Shaping a nanobody against the aminoacrylate peracid reductase RutC

The site on bacterial RutC posed a problem of mixed chemistry. Its helices and loops set charged and polar side chains, which need water or a partner, beside hydrophobic ones, which favor burial. A nanobody had to accommodate both. All structures were computed rather than measured, as was every judgment of whether a change raised, lowered or preserved binding.

Target sequence: MARPVRVGNLVEVSGTAAADEQGNILGGDDYYEQTKAALRIIGEGLGQLGAFLEHVVRTRVYLRDPGRWEDAGRAHGEVFGQIRPANTIVGVAGFVDPRILVEVEATAVVEES

Starting nanobody: QVQLQESGGGLVQAGGSLRLSCAASGSIDDILHMGWYRQAPGKQRELVAAITFKGTTYYANSVKGRFTISRDNAANTVYLQMNSLKPEDTAVYYCNVFARPRGEPFDTYWGQGTQVTVSS

Folding the sequences together gives this model.
């Protein structure tokens, strides 16, 4: 579940894993599929606050194994290839839940409503 | 690759209702969200309502309780039911989708706009 916070035109989404509300991991043991699911979950969270993926200006992709960056990058590119937010992909020592391969955080800036 | 067909605008008296629809067509792999913006003369375009693929909705404060957004994912169509219309709702209403055409990344697509005029 994505956890967005909005202050004015700025929306920040905390690190989001491919996990549903029951804690099941979506996308199995697959970096591409977990990244794809995480981005969809981010989109749902943004929508609650009147922001959308096309408003994203910054992404950070955290990988359990940075050697799998191309799989995560492909999923990121499918969503953001035209939007082209500033992006960082980096390896981490691990996540709280060992089934998680990828977490993504995002920053969006929306037009005044 | 993505074409938006809007309908349902027009002239209505205050207190009346209109239903806008917008169908997305073309070679579309996915649509993550759909929505409606509006722009009155001399004003900036503003978000009116939006709905995500899973049905999460957002409404501008000025329309809450009067407008309802819905979508039919099988038909790639979004609807805006506008009840209790006020003269302040007069604007050109634009359909907006964030969609992935086959073989392309996601991008934003806009309709041509449909005029809604609410007479007092």
């Amino acid at each position: 579940m994505a956890r967005p916070v909005r202050v004015g035109n700025l929306v920040e989404v905390s690190g989001t894993a491919a996990a549903d509300e029951q804690g099941n991991i979506l996308g199995g043991d697959d970096y591409y599929e977990q990244t794809k699911a995480a981005l969809r979950i981010i989109g749902e969270g943004l929508g609650q606050l009147g922001a959308f993926l096309e408003h994203v200006v910054r992404t950070r992709v955290y990988l359990r194994d940075p050697g799998r960056w191309e799989d995560a990058g492909r999923a990121h590119g499918e969503v953001f290839g035209q939007i082209r937010p500033a992006n960082t992909i980096v390896g981490v020592a691990g996540f709280v839940d060992p089934r998680i391969l990828v977490e993504v955080e995002a920053t969006a800036v929306v037009e005044e409503s | 690759q993505v074409q938006l067909q809007e309908s349902g605008g027009g002239l209505v008296q205050a207190g009346g209702s209109l239903r806008l629809s917008c169908a997305a067509s073309g070679s579309i792999d996915d649509i993550l969200h759909m929505g409606w913006y509006r722009q009155a003369p001399g004003k900036q375009r503003e978000l009116v309502a939006a709905i995500t693929f899973k049905g999460t909705t957002y409404y501008a404060n000025s329309v809450k309780g009067r407008f309802t957004i819905s979508r039919d994912n099988a038909a790639n169509t979004v609807y805006l039911q506008m009840n209790s219309l006020k003269p302040e709702d007069t604007a050109v209403y634009y359909c907006n989708v964030f969609a992935r055409p086959r073989g392309e990344p996601f991008d934003t697509y806009w309709g041509q706009g449909t005029q809604v005029t609410v007479s007092s």

Positions are numbered sequentially along each chain, without an antibody numbering scheme. Every change was made to the binder, and each candidate was built from and compared with the working design, the best one up to that point.

Candidate 1. Changing D to Y at position 30 and F to L at position 53 was, in short, far worse for predicted binding. In CDR1, binder D30 had formed a salt bridge with target R40, while binder F53 in CDR2 had only grazed target E44. The candidate yielded no reliable pose. Losing the charge pair was a possible cause, but the two changes were not separated.

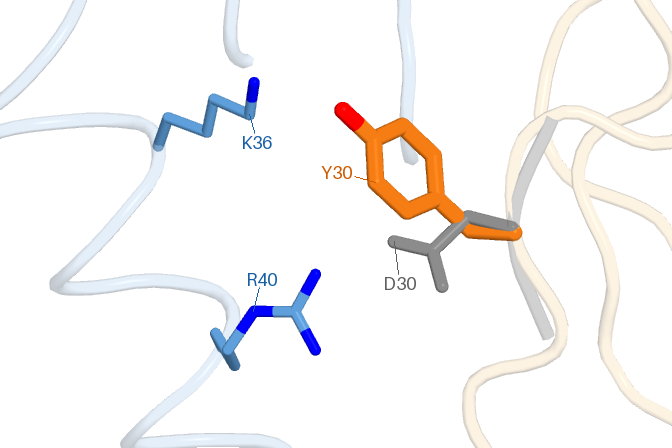
D to Y at position 30, laid onto the earlier pose near target K36 and R40, with the old side chain gray, the new one orange and target residues blue. Each close-up shows one of several predicted models, with close polar atoms joined by dashes; the text goes by what most predictions agree on, which may be fewer bonds.

Candidate 2. After T to V at position 56 and F to D at position 106, the modelled interface was much less stable, with no dependable placement. Binder T56 in CDR2 had hydrogen-bonded to target E44 and touched Q48. Binder F106 in CDR3 had rested against target V79 and shared a backbone hydrogen bond with E78. Valine removed a hydroxyl, and aspartate brought negative charge near a glutamate, so either could have been responsible.

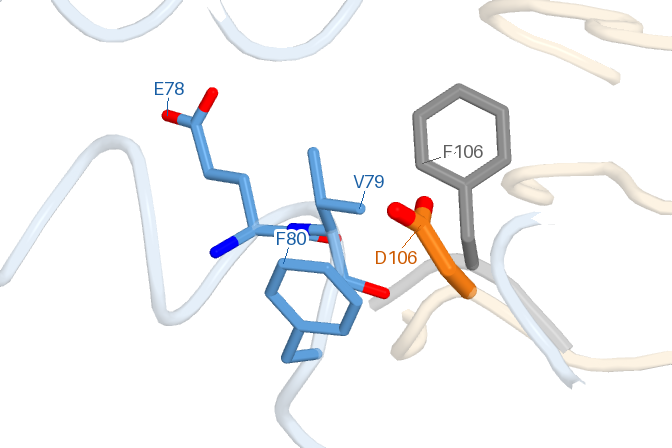
F to D at position 106, laid onto the earlier pose near target E78, V79 and F80.

Candidate 3. With Y to N at position 58 and T to Y at position 108, the predicted grip loosened. Binder Y58 in CDR2 had lain against target L49 and G50, while T108 in CDR3 had brushed target E54. No trustworthy pose emerged. Asparagine may have covered too little surface, or the new tyrosine may have crowded its neighbors.

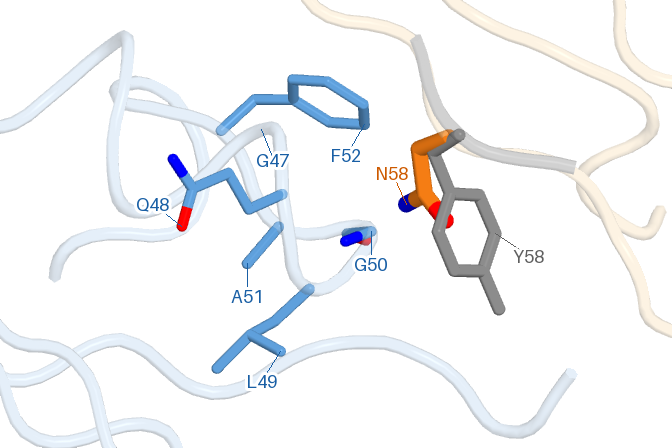
Y to N at position 58, laid onto the earlier pose beside target residues G47 to F52.

Candidate 4. Changing F to R at position 98 was predicted to weaken binding greatly. This CDR3 phenylalanine had nestled against target L53, E54 and I83, and without it the binder could not be placed with confidence. Although arginine might have paired with target E54, the result suggested that nonpolar contact with the leucine and isoleucine mattered more.

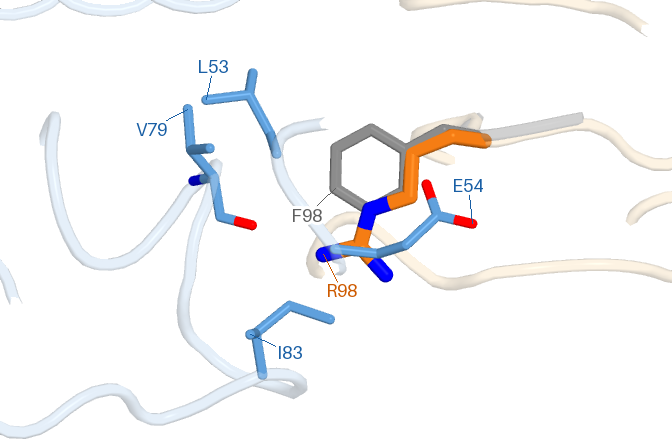
F to R at position 98, laid onto the earlier pose near target L53, E54, V79 and I83.

Candidate 5. Following Y to R at position 58 and F to L at position 106, the target was expected to be bound far worse. The aromatic rings that had met target L49, G50 and V79 were both gone, and no convincing pose remained. Leucine kept position 106 hydrophobic, but its adequacy could not be judged alongside the new charge at 58.

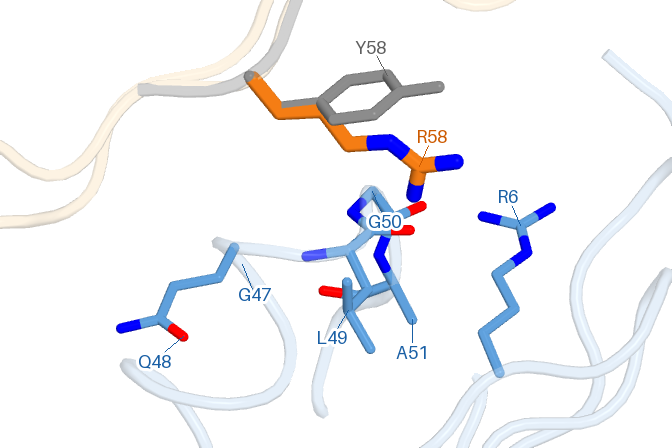
Y to R at position 58, laid onto the earlier pose near target R6, Q48, L49 and G50.

Candidate 6. For R to Y at position 100, the predicted binding outlook was strongly negative. Binder R100 in CDR3 had lain along target E78 and formed a salt bridge with it. Tyrosine left the pose unresolved, plausibly because a rigid, neutral ring could not replace a flexible, positive side chain beside this acid. The starting nanobody therefore remained the working design.

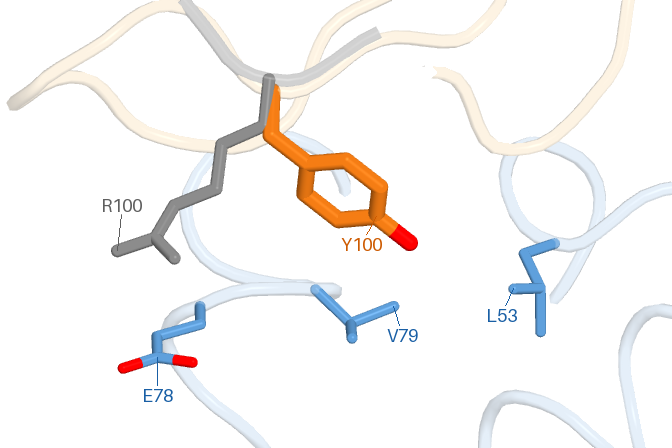
R to Y at position 100, laid onto the earlier pose near target L53, E78 and V79.

Candidate 7. The computed verdict on K to G at position 54 was far better. Binder K54 in CDR2 had leaned on target E44 and hydrogen-bonded to it through the backbone. Glycine gave up the side-chain contact but kept the bond. Because glycine can adopt backbone angles that strain other residues, it may have let the loop turn more comfortably. This candidate became the working design.

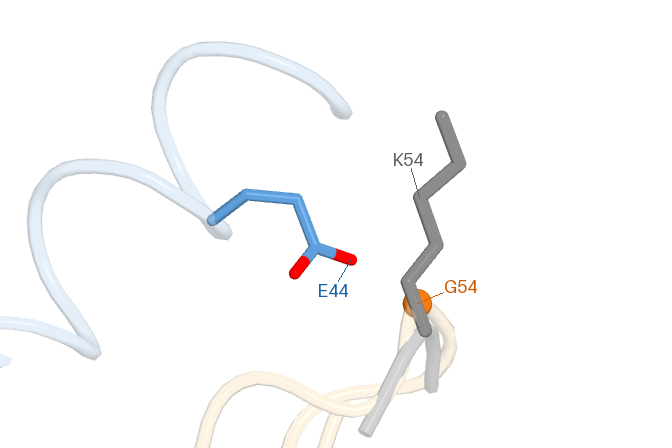
K to G at position 54, with target E44.

Candidate 8. After L to Y at position 32 and T to S at position 108, the modelled interface was about as stable as before. In CDR1, binder L32 had touched target R40, and tyrosine reached L53 and V79 as well. Serine turned a glancing contact with target E54 into a hydrogen bond. The added contacts did not explain the level result, and neither change was kept.

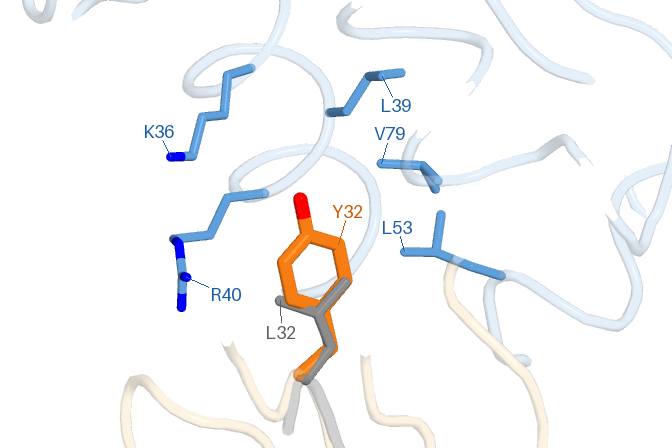
L to Y at position 32, with target K36, L39, R40, L53 and V79.

Candidate 9. With T to Y at position 56 and F to Y at position 98, the predicted grip loosened sharply, and no credible pose was found. The first change put a bulky ring where threonine had bonded to target E44. The second added a hydroxyl near target L53 and I83, where it might have been buried without a partner. Either could have caused the loss, and both were discarded.

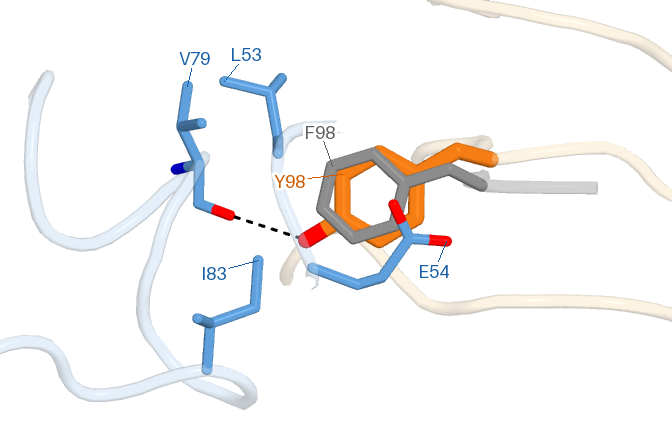
F to Y at position 98, with target L53, E54, V79 and I83.

Candidate 10. Changing T to G at position 52 and D to N at position 107 was predicted to strengthen binding. Binder T52 in CDR2 had touched and hydrogen-bonded to target E44. Glycine scarcely reached it, but binder F53 and T56 gained backbone hydrogen bonds to that glutamate, as though the loop had closed around it. In CDR3, asparagine kept the contact with target Q82 while removing a negative charge near an acid-rich surface. Credit could not be divided, and both changes entered the working design.

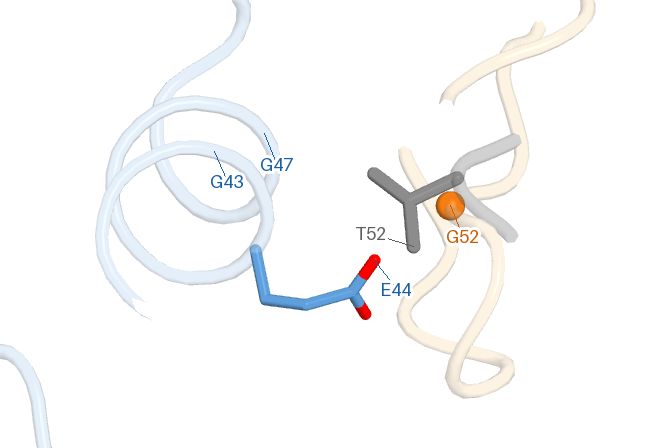
T to G at position 52, with target G43, E44 and G47.

Candidate 11. Following R to P at position 102 and P to S at position 105, both in CDR3, the target was expected to be bound better. Position 102 made no lasting target contact before or after, though proline may have stiffened the loop. Binder P105 had rested on target G81 and Q82, whereas serine met E78 and hydrogen-bonded to Q82, an amide well suited to a hydroxyl partner. Either change might have helped, and both were carried forward.

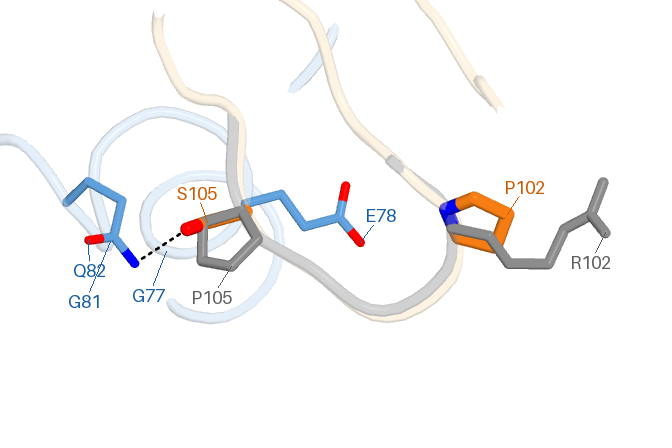
P to S at position 105 and R to P at position 102, with target G77, E78, G81 and Q82.

Candidate 12. For L to F at position 32, the predicted binding outlook was negative. Like the earlier tyrosine, phenylalanine extended the contact from target R40 to L53 and V79, and binder D30 also gained a salt bridge with target K36. These gains did not account for the decline. Neither aromatic candidate had improved on leucine, which stayed.

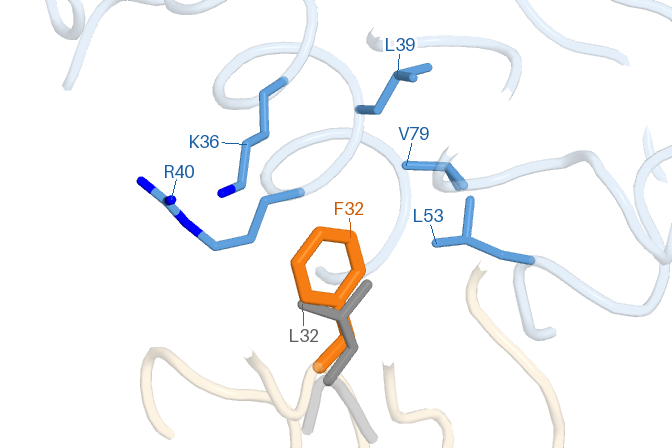
L to F at position 32, with target K36, L39, R40, L53 and V79.

Candidate 13. In a word, G to F at position 54 was worse for predicted binding. The backbone hydrogen bond to target E44 survived, and the ring added contacts with target R40, I41 and E44. Glycine had now outperformed both lysine and phenylalanine, suggesting that backbone freedom was worth more here than side-chain contact. It was retained.

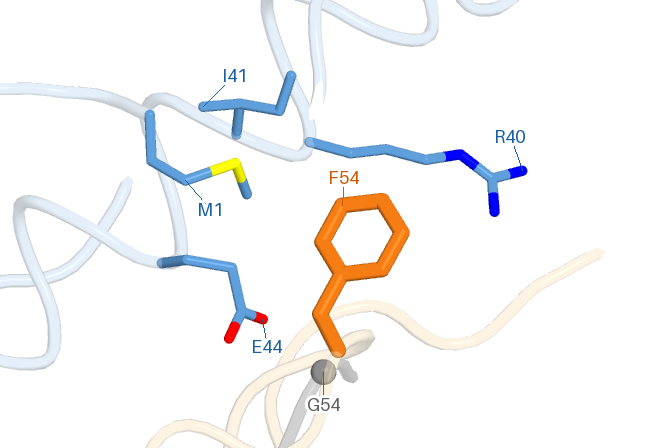
G to F at position 54, with target M1, R40, I41 and E44.

Candidate 14. After G to V at position 52, the modelled interface was roughly as stable as before. Valine pressed against target E44, which glycine had only skimmed, but binder F53 lost its backbone hydrogen bond to that residue. The two effects may have cancelled. Glycine stayed in the working design, although it did not appear essential.

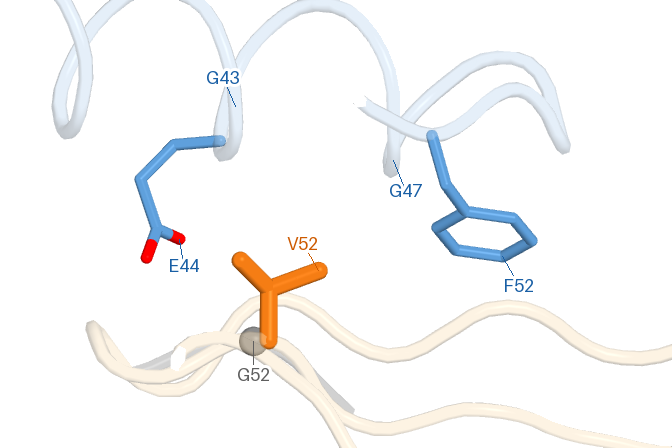
G to V at position 52, with target G43, E44, G47 and F52.

Candidate 15. With G to R at position 55 and T to Q at position 108, the predicted grip slackened. In CDR2, arginine made only the same faint contact with target E44 as glycine. Binder T108 had by now formed a hydrogen bond to target E54, which glutamine reduced to simple contact. Either that loss or reduced flexibility at 55 could have been the cause, and neither change was kept.

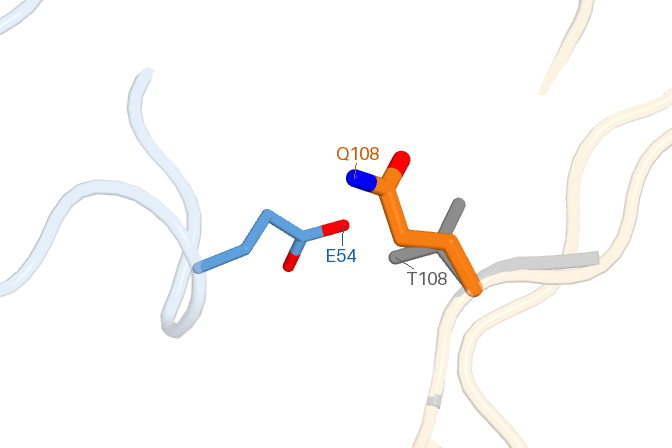
T to Q at position 108, with target E54.

Candidate 16. Changing H to F at position 33 was predicted to weaken binding severely. Binder H33 in CDR1 had both lain against target F52 and hydrogen-bonded to target E54. Phenylalanine offered a ring but no hydrogen-bond donor, and the binder no longer had a well-defined pose. The position appeared to need histidine's combination of compact ring and polar nitrogen.

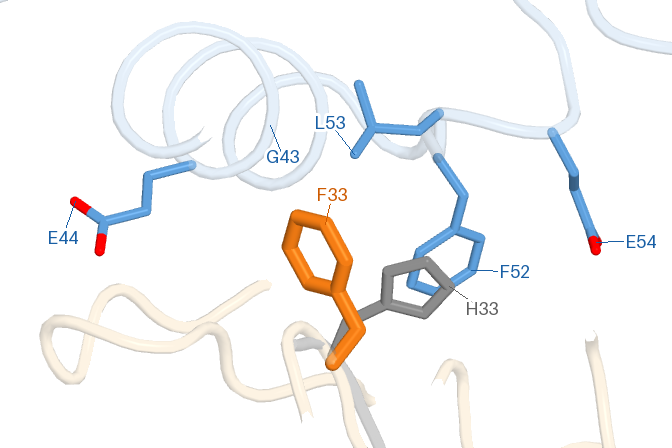
H to F at position 33, with target G43, E44, F52, L53 and E54.

The best design overall was candidate 11, with a confidently modelled interface and far better predicted binding than the start. It carried T to G at position 52, K to G at 54, R to P at 102, P to S at 105 and D to N at 107.

Final nanobody: QVQLQESGGGLVQAGGSLRLSCAASGSIDDILHMGWYRQAPGKQRELVAAIGFGGTTYYANSVKGRFTISRDNAANTVYLQMNSLKPEDTAVYYCNVFARPPGESFNTYWGQGTQVTVSS

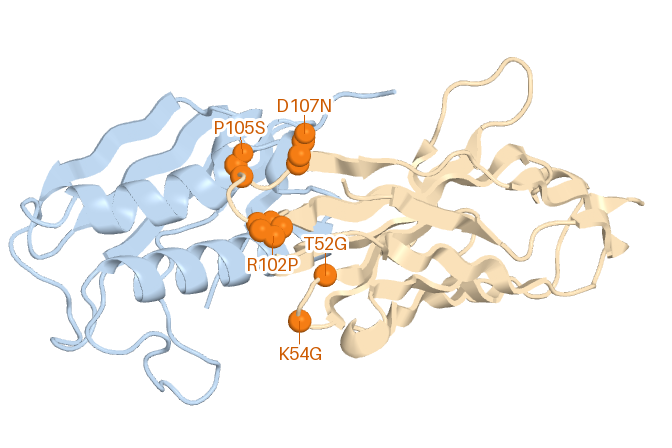
The final complex, with the target pale blue, the binder pale orange and side chains that differ from the start as orange spheres.

For this target, the predictions favored nonpolar contact bordered by well-placed polar groups. Single changes gave the clearest support to binder F98 against target L53 and I83, binder H33 between target F52 and E54, and binder R100 beside target E78, although that last pair touched without a salt bridge in the final model. Around target E44, they favored a compact CDR2 with glycine at 54, supplying backbone hydrogen bonds from binder positions 53, 54 and 56. Position 52 accepted glycine or valine.

Paired changes gave more tentative support to an acid at binder position 30 facing target R40, aromatic rings at 58 and 106 over target L49 and V79, small hydroxyl side chains at 56, 105 and 108, and a neutral amide at 107. Binder framework residue L47 and CDR2 residue A50 also covered target F52 but were never varied. The predictions argued against putting charge at 98, removing it at 100, losing the polar ring at 33, or adding bulk at 32 or 54 merely to touch more of the target.